# A nanobody against a Citrobacter LexA family transcriptional regulator

Target sequence: MTKLTDRQQEVLDMLISWQKQYGFPPTNQELATTLGCRSVNTITGHLRALERKGVITINRGIARGIRINTASTDSEAVELLQALLAGEENARLRAIFYLRERGIRV

Starting nanobody: EVQLVESGGGLVQAGGSLRLSCAASGSILKDSSNRWYRQAPGKQRELVASISSRGVIFYVDSVKGRFTISRDNAENTLYLQMNSLKPEDTAVYYCWDRPGDDSDTGYWGQGTQVTVSS

Predicted structure:
């Protein structure tokens, strides 16, 4: 699980809710307005932090290019699959633990 | 230390109304970003409504037109007026406060149960 600051979580919650309501992501300006920020630069900073943490992807070549990546659980699953493919020493045990915590028999 | 005390939850029949209150101490809500969240059994906590420090209001589609978020600055209290309640509105409702424009810290109330019977 990627740890977010409360402010980053606040931004992410709005992205999720907006996407659910409208079916497409907000622009940076719409997000700044909805969150009550005086400047789009504040939102841009939060979005870059969320992108660095892997919770969103920003496609700068298209309008409305913010995509919410799969849930943090899915991000953890992808990292485990990558570790397995790379042959990391403890990857198999971590994957077994991951599945057992979710009630999946292995 | 920010403390949030929710009240106003309860059992109500479908079509009824409730008003949730969230009294805050240690934070001045007119300068805060405030939200109501809810969590139904077996589901993830979801945003219901928000009001920013600048007064910008957002509602999720499922409650838009039925719920109203507001603040009473004199009483330092956040409200959620819930009208035309439906059984799917049944959840624990949480108020949330992020003090000031620059804080990175959000605070949660303990939650108040809302149950809507058919």
């Amino acid at each position: 699980m990627t740890k977010l600051t409360d402010r980053q979580q606040e931004v992410l919650d709005m992205l999720i809710s907006w996407q659910k309501q409208y079916g497409f992501p907000p622009t940076n300006q719409e997000l700044a307005t909805t969150l009550g920020c005086r400047s789009v630069n504040t939102i841009t900073g939060h979005l870059r932090a969320l992108e660095r943490k892997g919770v969103i992807t920003i496609n700068r070549g298209i309008a409305r290019g913010i995509r919410i990546n799969t849930a943090s659980t899915d991000s953890e699953a992808v990292e485990l699959l990558q570790a397995l493919l790379a042959g990391e020493e403890n990857a198999r045990l971590r994957a077994i633990f991951y599945l057992r915590e979710r009630g999946i028999r292995v | 230390e920010v403390q949030l005390v929710e009240s106003g939850g309860g059992l109500v029949q479908a079509g009824g109304s409730l008003r949730l209150s969230c009294a805050a101490s240690g934070s001045i809500l007119k300068d805060s970003s405030n939200r109501w969240y809810r969590q139904a059994p077996g589901k993830q906590r979801e945003l219901v409504a928000s009001i920013s420090s600048r007064g910008v209001i957002f509602y999720v589609d499922s409650v838009k037109g039925r719920f109203t978020i507001s603040r009473d600055n004199a009483e330092n209290t956040l409200y959620l007026q819930m009208n035309s309640l439906k059984p799917e509105d049944t959840a624990v409702y949480y108020c949330w406060d992020r003090p000031g424009d620059d804080s990175d810290t959000g605070y949660w109330g303990q939650g108040t149960q809302v149950t809507v019977s058919s």

The site was a largely helical surface of the regulator, with charged and apolar patches side by side. Binder Ser33, Arg35, Trp96 and Arg98 converged on target Glu10, while binder Tyr37 hydrogen-bonded to target Asp13. From CDR2, binder Phe58 lay against target Met14, Ser17, Trp18, Gln21 and Thr34, and the CDR3 backbone hydrogen-bonded to target Asp6 and Arg7.

Numbering is sequential along each chain and follows no antibody scheme. All structures, and the binding outcomes drawn from them, were computed rather than measured.

## 1. Ser33Asn

With Ser33Asn, the predicted association with the target improved over that of the starting design. In CDR1, serine had hydrogen-bonded to target Glu10, whereas asparagine only grazed target Glu10 and Leu35. Binder Asp104 also lost its backbone hydrogen bond to target Asp6, so the contacts did not explain the gain. This mutant became the current lead.

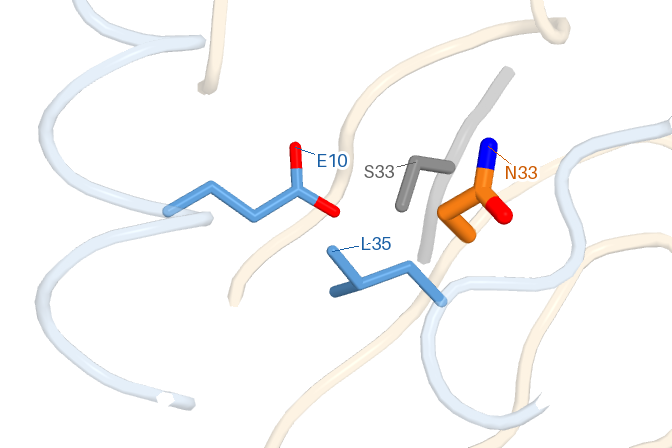
Ser33Asn beside target Glu10 and Leu35, with the old side chain gray, the new one orange and target residues blue. Only one of the repeated predictions is pictured each time, with dashes for its possible hydrogen bonds; the discussion ignores those that don't recur across predictions.

## 2. Asn33Leu

Asn33Leu brought a large predicted impairment. The light contacts of asparagine with target Glu10 and Leu35 gave way to a complex with no reliable geometry. Since both serine and asparagine were accommodated, this position may need a small polar side chain near the target carboxylate. Asn33 stayed in the binder.

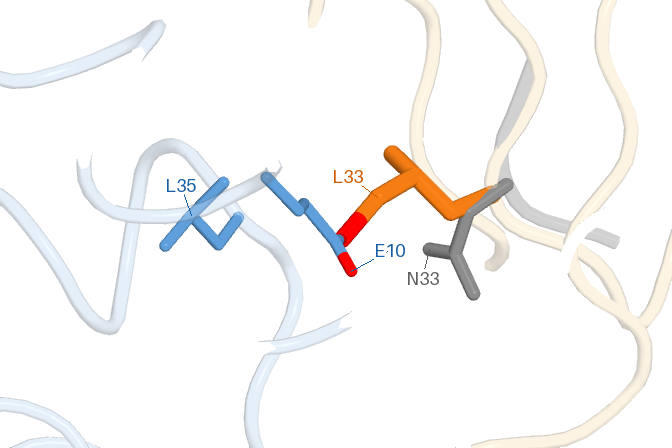
Asn33Leu beside target Glu10 and Leu35.

## 3. Asp102Trp

Given Asp102Trp, modelled binding dropped sharply. Neither the aspartate nor the much larger tryptophan made a persistent target contact from this CDR3 position, which left the loss unexplained. The current lead was unchanged.

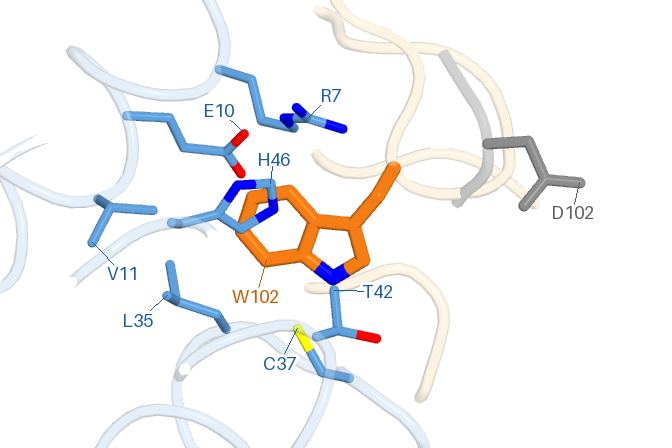
Asp102Trp with target residues including Arg7, Glu10, Leu35 and His46.

## 4. Ser50Phe

Computed against the current lead, Ser50Phe was strongly negative for binding and was dropped. The CDR2 serine had just brushed target Met14, and the mutant could not be placed with confidence. A phenyl ring may simply have been too large for the space.

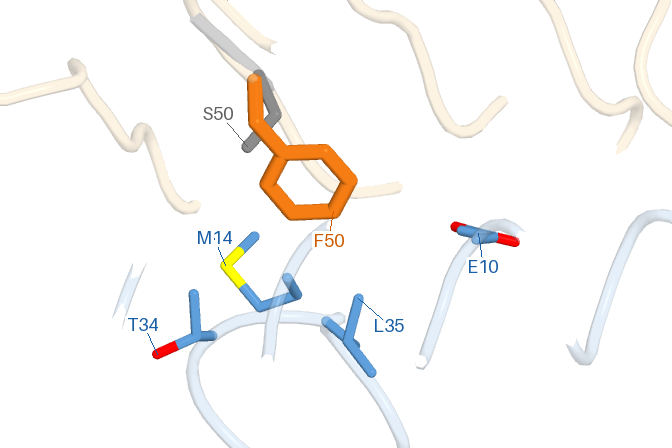
Ser50Phe laid onto the earlier design's pose, with target Glu10, Met14, Thr34 and Leu35.

## 5. Trp96Asn

Per the model, Trp96Asn probably lowered affinity a great deal. At the base of CDR3, the indole had rested against target Glu10; with asparagine, no convincing binding mode emerged. A short, neutral amide presumably could not replace that contact, and the current lead kept its tryptophan.

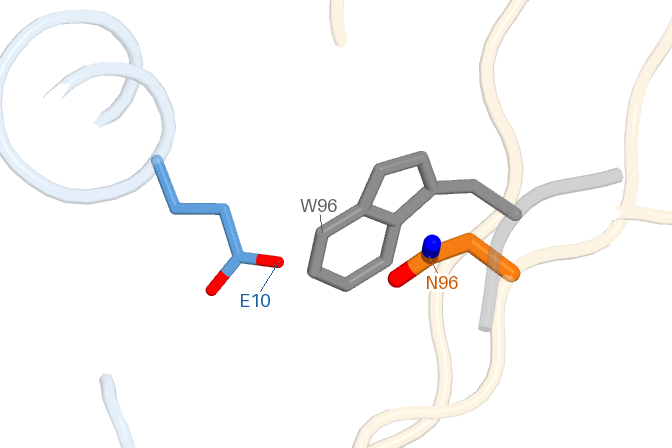
Trp96Asn beside target Glu10.

## 6. Arg35Glu, Arg54Gln and Gly106Lys

All told, the mutant with Arg35Glu, Arg54Gln and Gly106Lys was predicted to bind far more weakly. Binder Arg35 had lain against target Glu10 and hydrogen-bonded to its backbone, binder Arg54 had touched target Gly36, and the backbone of binder Gly106 had bonded to target Asp6. The mutant had no dependable pose and was discarded. A new carboxylate near target Glu10 and Asp13 could have been repulsive, but the three effects could not be separated.

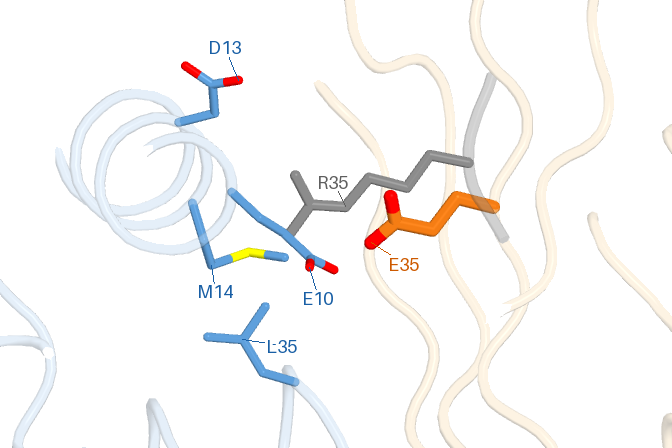
Arg35Glu with target Glu10, Asp13, Met14 and Leu35.

## 7. Phe58Gly

With Phe58Gly, the modelled association deteriorated severely. The ring had covered target Met14, Ser17, Trp18, Gln21 and Thr34, and without it the nanobody's placement became uncertain. This suggested that the phenylalanine, which was retained, served as a hydrophobic anchor.

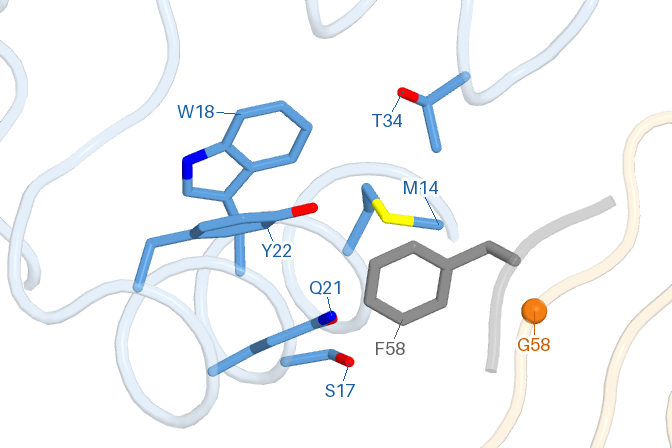
Phe58Gly facing target Met14, Ser17, Trp18, Gln21, Tyr22 and Thr34.

## 8. Arg54Tyr

For Arg54Tyr, the prediction was an impairment. The CDR2 arginine had rested on target Gly36, close to the like charge of target Arg38. Tyrosine removed that apparent repulsion and lay against target Gly36 and Cys37, while binder Asp61 no longer sat near target Glu89. These changes looked favorable and so did not account for the result. The arginine stayed.

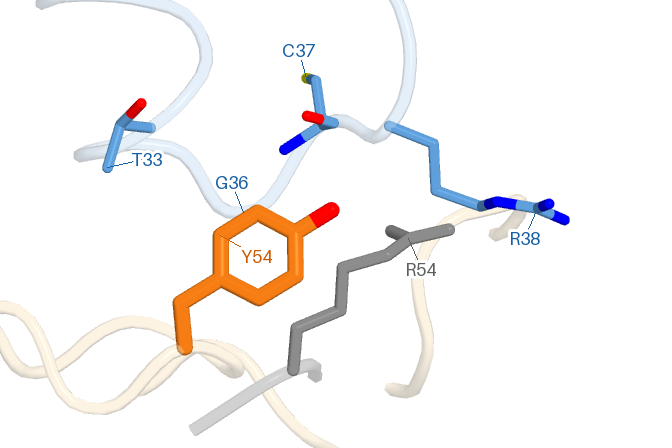
Arg54Tyr with target Thr33, Gly36, Cys37 and Arg38.

## 9. Ser50Gly

Given Ser50Gly, predicted binding fell steeply. Serine had made only glancing contact with target Met14, yet its removal left no well-defined complex. With phenylalanine also disfavored, the serine may have offered the right bulk while restraining the backbone more than glycine could. It was kept.

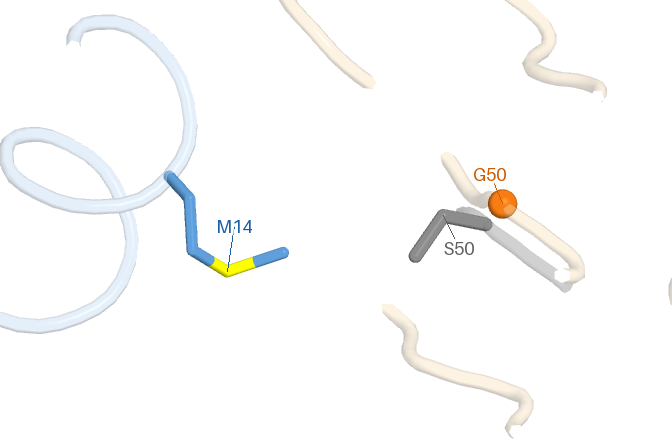
Ser50Gly beside target Met14.

## 10. Asp104Tyr

Compared with the current lead, Asp104Tyr was computed to be negative for binding and was not adopted. Both residues leaned on target Arg7 from CDR3, so the contacts showed little difference. A negative charge probably complemented that arginine better than a neutral ring did.

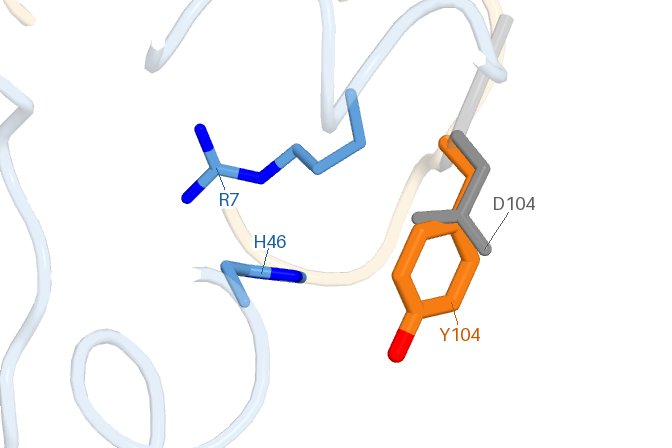
Asp104Tyr with target Arg7 and His46.

## 11. Arg35Pro, Trp96Lys and Asp102Trp

Per the model, Arg35Pro, Trp96Lys and Asp102Trp together probably boosted affinity, and this mutant became the current lead. Binder Pro35 gave up arginine's hydrogen bond and scarcely reached target Glu10. Binder Lys96, however, kept the packing against that glutamate and formed salt bridges to it and to target Asp6.

Binder Trp102 now settled against target Arg7, Glu10, Val11, Leu35 and Cys37. Its backbone hydrogen-bonded to target Arg7, and its side chain to the backbone of target Leu35. Elsewhere, binder Asn33 gained a hydrogen bond to that same backbone and contact with target Gly36, and binder Arg98 gained a salt bridge to target Asp6. Binder Arg54 and Asp61 also lost their close approaches to like charges on the target.

Asp102Trp alone had been strongly disfavored, so its effect evidently depended on context. Replacing the bulky residues at binder positions 35 and 96 may have let CDR3 seat the indole, although no single mutation could be credited.

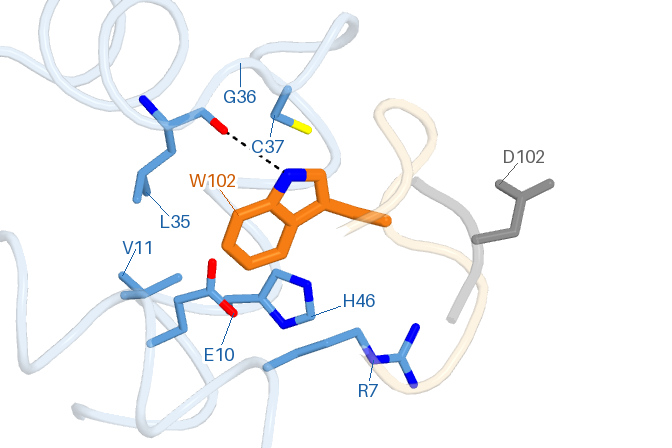
Asp102Trp among target Arg7, Glu10, Val11, Leu35, Gly36, Cys37 and His46.

## 12. Phe58Leu, Asp104Glu and Gly106Leu

Overall, the mutant with Phe58Leu, Asp104Glu and Gly106Leu was expected to bind much more weakly. Binder Phe58 had spanned the patch around target Trp18, whereas binder Asp104 and Gly106 had only skimmed target Arg7 and Asp6, respectively. No trustworthy pose remained, and none of the three was kept. Losing the ring was a plausible cause, given Phe58Gly, but the other mutations may have contributed.

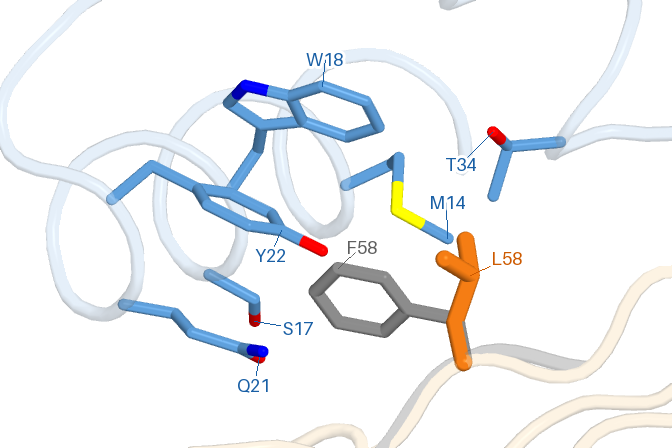
Phe58Leu laid onto the earlier design's pose, with target residues including Met14, Trp18, Gln21 and Thr34.

## 13. Gly106Ala

With Gly106Ala, the predicted association improved. Alanine, like glycine, made only marginal contact with target Asp6, and the differences lay elsewhere in CDR3. Binder Asp101 now met target Arg38 and hydrogen-bonded to its backbone, and binder Trp102 gained a hydrogen bond to target His46. Binder Lys96 and Arg98 lost their packing against target Glu10 but kept their salt bridges. The methyl group may have acted indirectly, by restricting the loop's conformation. This mutant became the current lead.

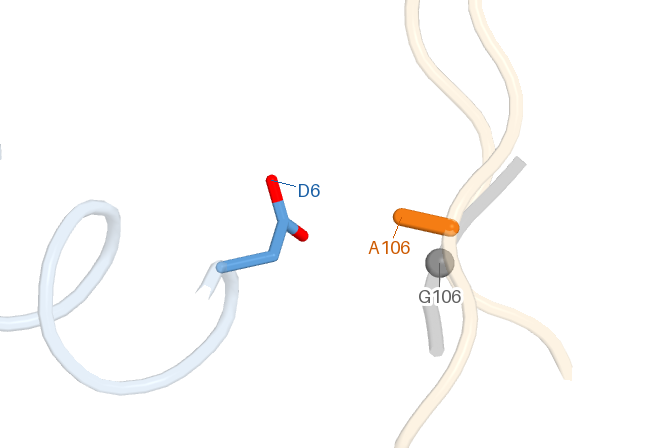
Gly106Ala beside target Asp6.

## 14. Ile28Asp

Ile28Asp was, by prediction, a probable wash. Neither residue engaged the target consistently from this CDR1 position. Contacts of binder Val56 with target Thr33 and of binder Trp102 with target Val11 disappeared at no evident cost. The current lead kept its isoleucine.

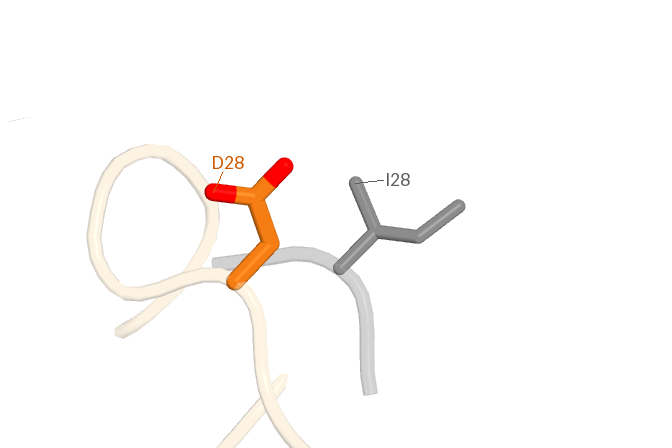
Ile28Asp, with no target residue near enough to be drawn.

## 15. Asn33Ser, Trp102Asp and Ala106Gly

Given the reversions Asn33Ser, Trp102Asp and Ala106Gly, computed binding dropped far below that of the current lead. Binder Ser33 lost asparagine's hydrogen bond to the backbone of target Leu35. Binder Asp102 hydrogen-bonded to target Thr42 in place of the indole's broad contacts, and binder Asp104 lost its salt bridge to target Arg7.

Binder Gly106 regained its backbone bond to target Asp6, and binder Lys96 its packing against target Glu10, but these did not compensate. Binder Pro35 and Lys96 thus seemed insufficient without the reverted residues, and the mutant was set aside.

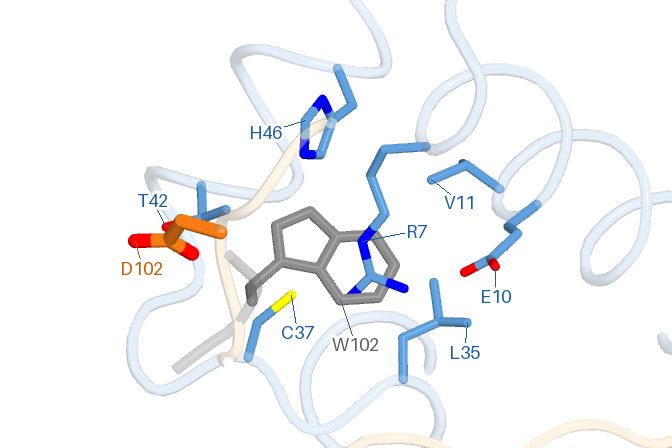
Trp102Asp with target residues including Arg7, Leu35, Thr42 and His46.

## 16. Asp31Tyr

Computed against the current lead, Asp31Tyr was heavily negative for binding and was rejected. Neither side chain held a stable target contact from CDR1, yet binder Trp102 lost its hydrogen bonds to target Arg7 and His46. That suggested an indirect disturbance of CDR3, by a route the contacts did not reveal.

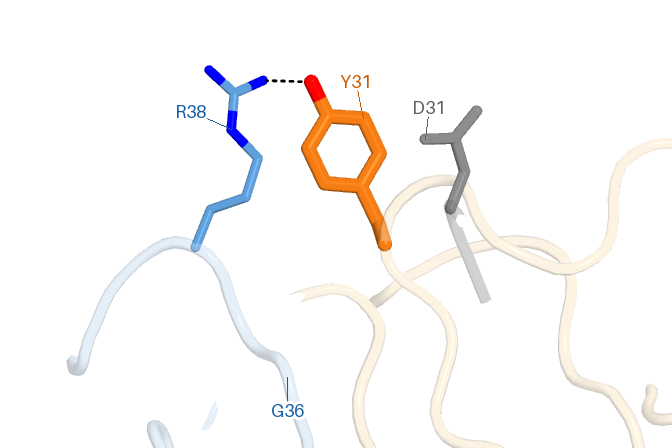
Asp31Tyr with target Gly36 and Arg38, the old binder laid onto the new pose.

## The best design and what the target wants

The best design was mutant 13, carrying Ser33Asn, Arg35Pro, Trp96Lys, Asp102Trp and Gly106Ala. Its interface was modelled with confidence, and its predicted binding was far better than at the start.

Final sequence: EVQLVESGGGLVQAGGSLRLSCAASGSILKDSNNPWYRQAPGKQRELVASISSRGVIFYVDSVKGRFTISRDNAENTLYLQMNSLKPEDTAVYYCKDRPGDWSDTAYWGQGTQVTVSS

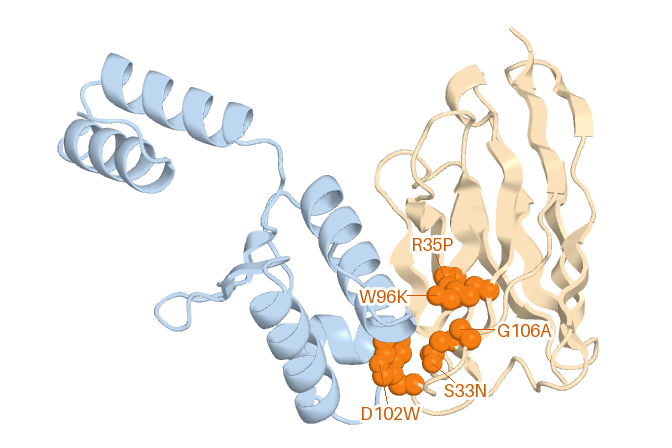
The final complex, with the target pale blue, the binder pale orange and the side chains that differ from the start as orange spheres.

The predictions favored aromatic anchors at binder positions 58 and 102: phenylalanine against target Met14 and Trp18, and tryptophan among target Arg7, Val11, Leu35, Cys37 and His46. The tryptophan engaged only in designs that also carried binder Pro35 and Lys96. Target Asp6 and Glu10 were best met by the positive side chains of binder Lys96 and Arg98, and target Arg7 by the acidic binder Asp104. Binder Asn33, Tyr37 and Asp101 supplied hydrogen bonds, and alanine was preferred to glycine at binder position 106.

On the binder, the predictions argued against removing the ring at 58, placing leucine at 33 or asparagine at 96, and exchanging Ser50 for phenylalanine or glycine. They also disfavored tyrosine at 31, 54 and 104, so added aromatic bulk was no general route to stronger predicted binding.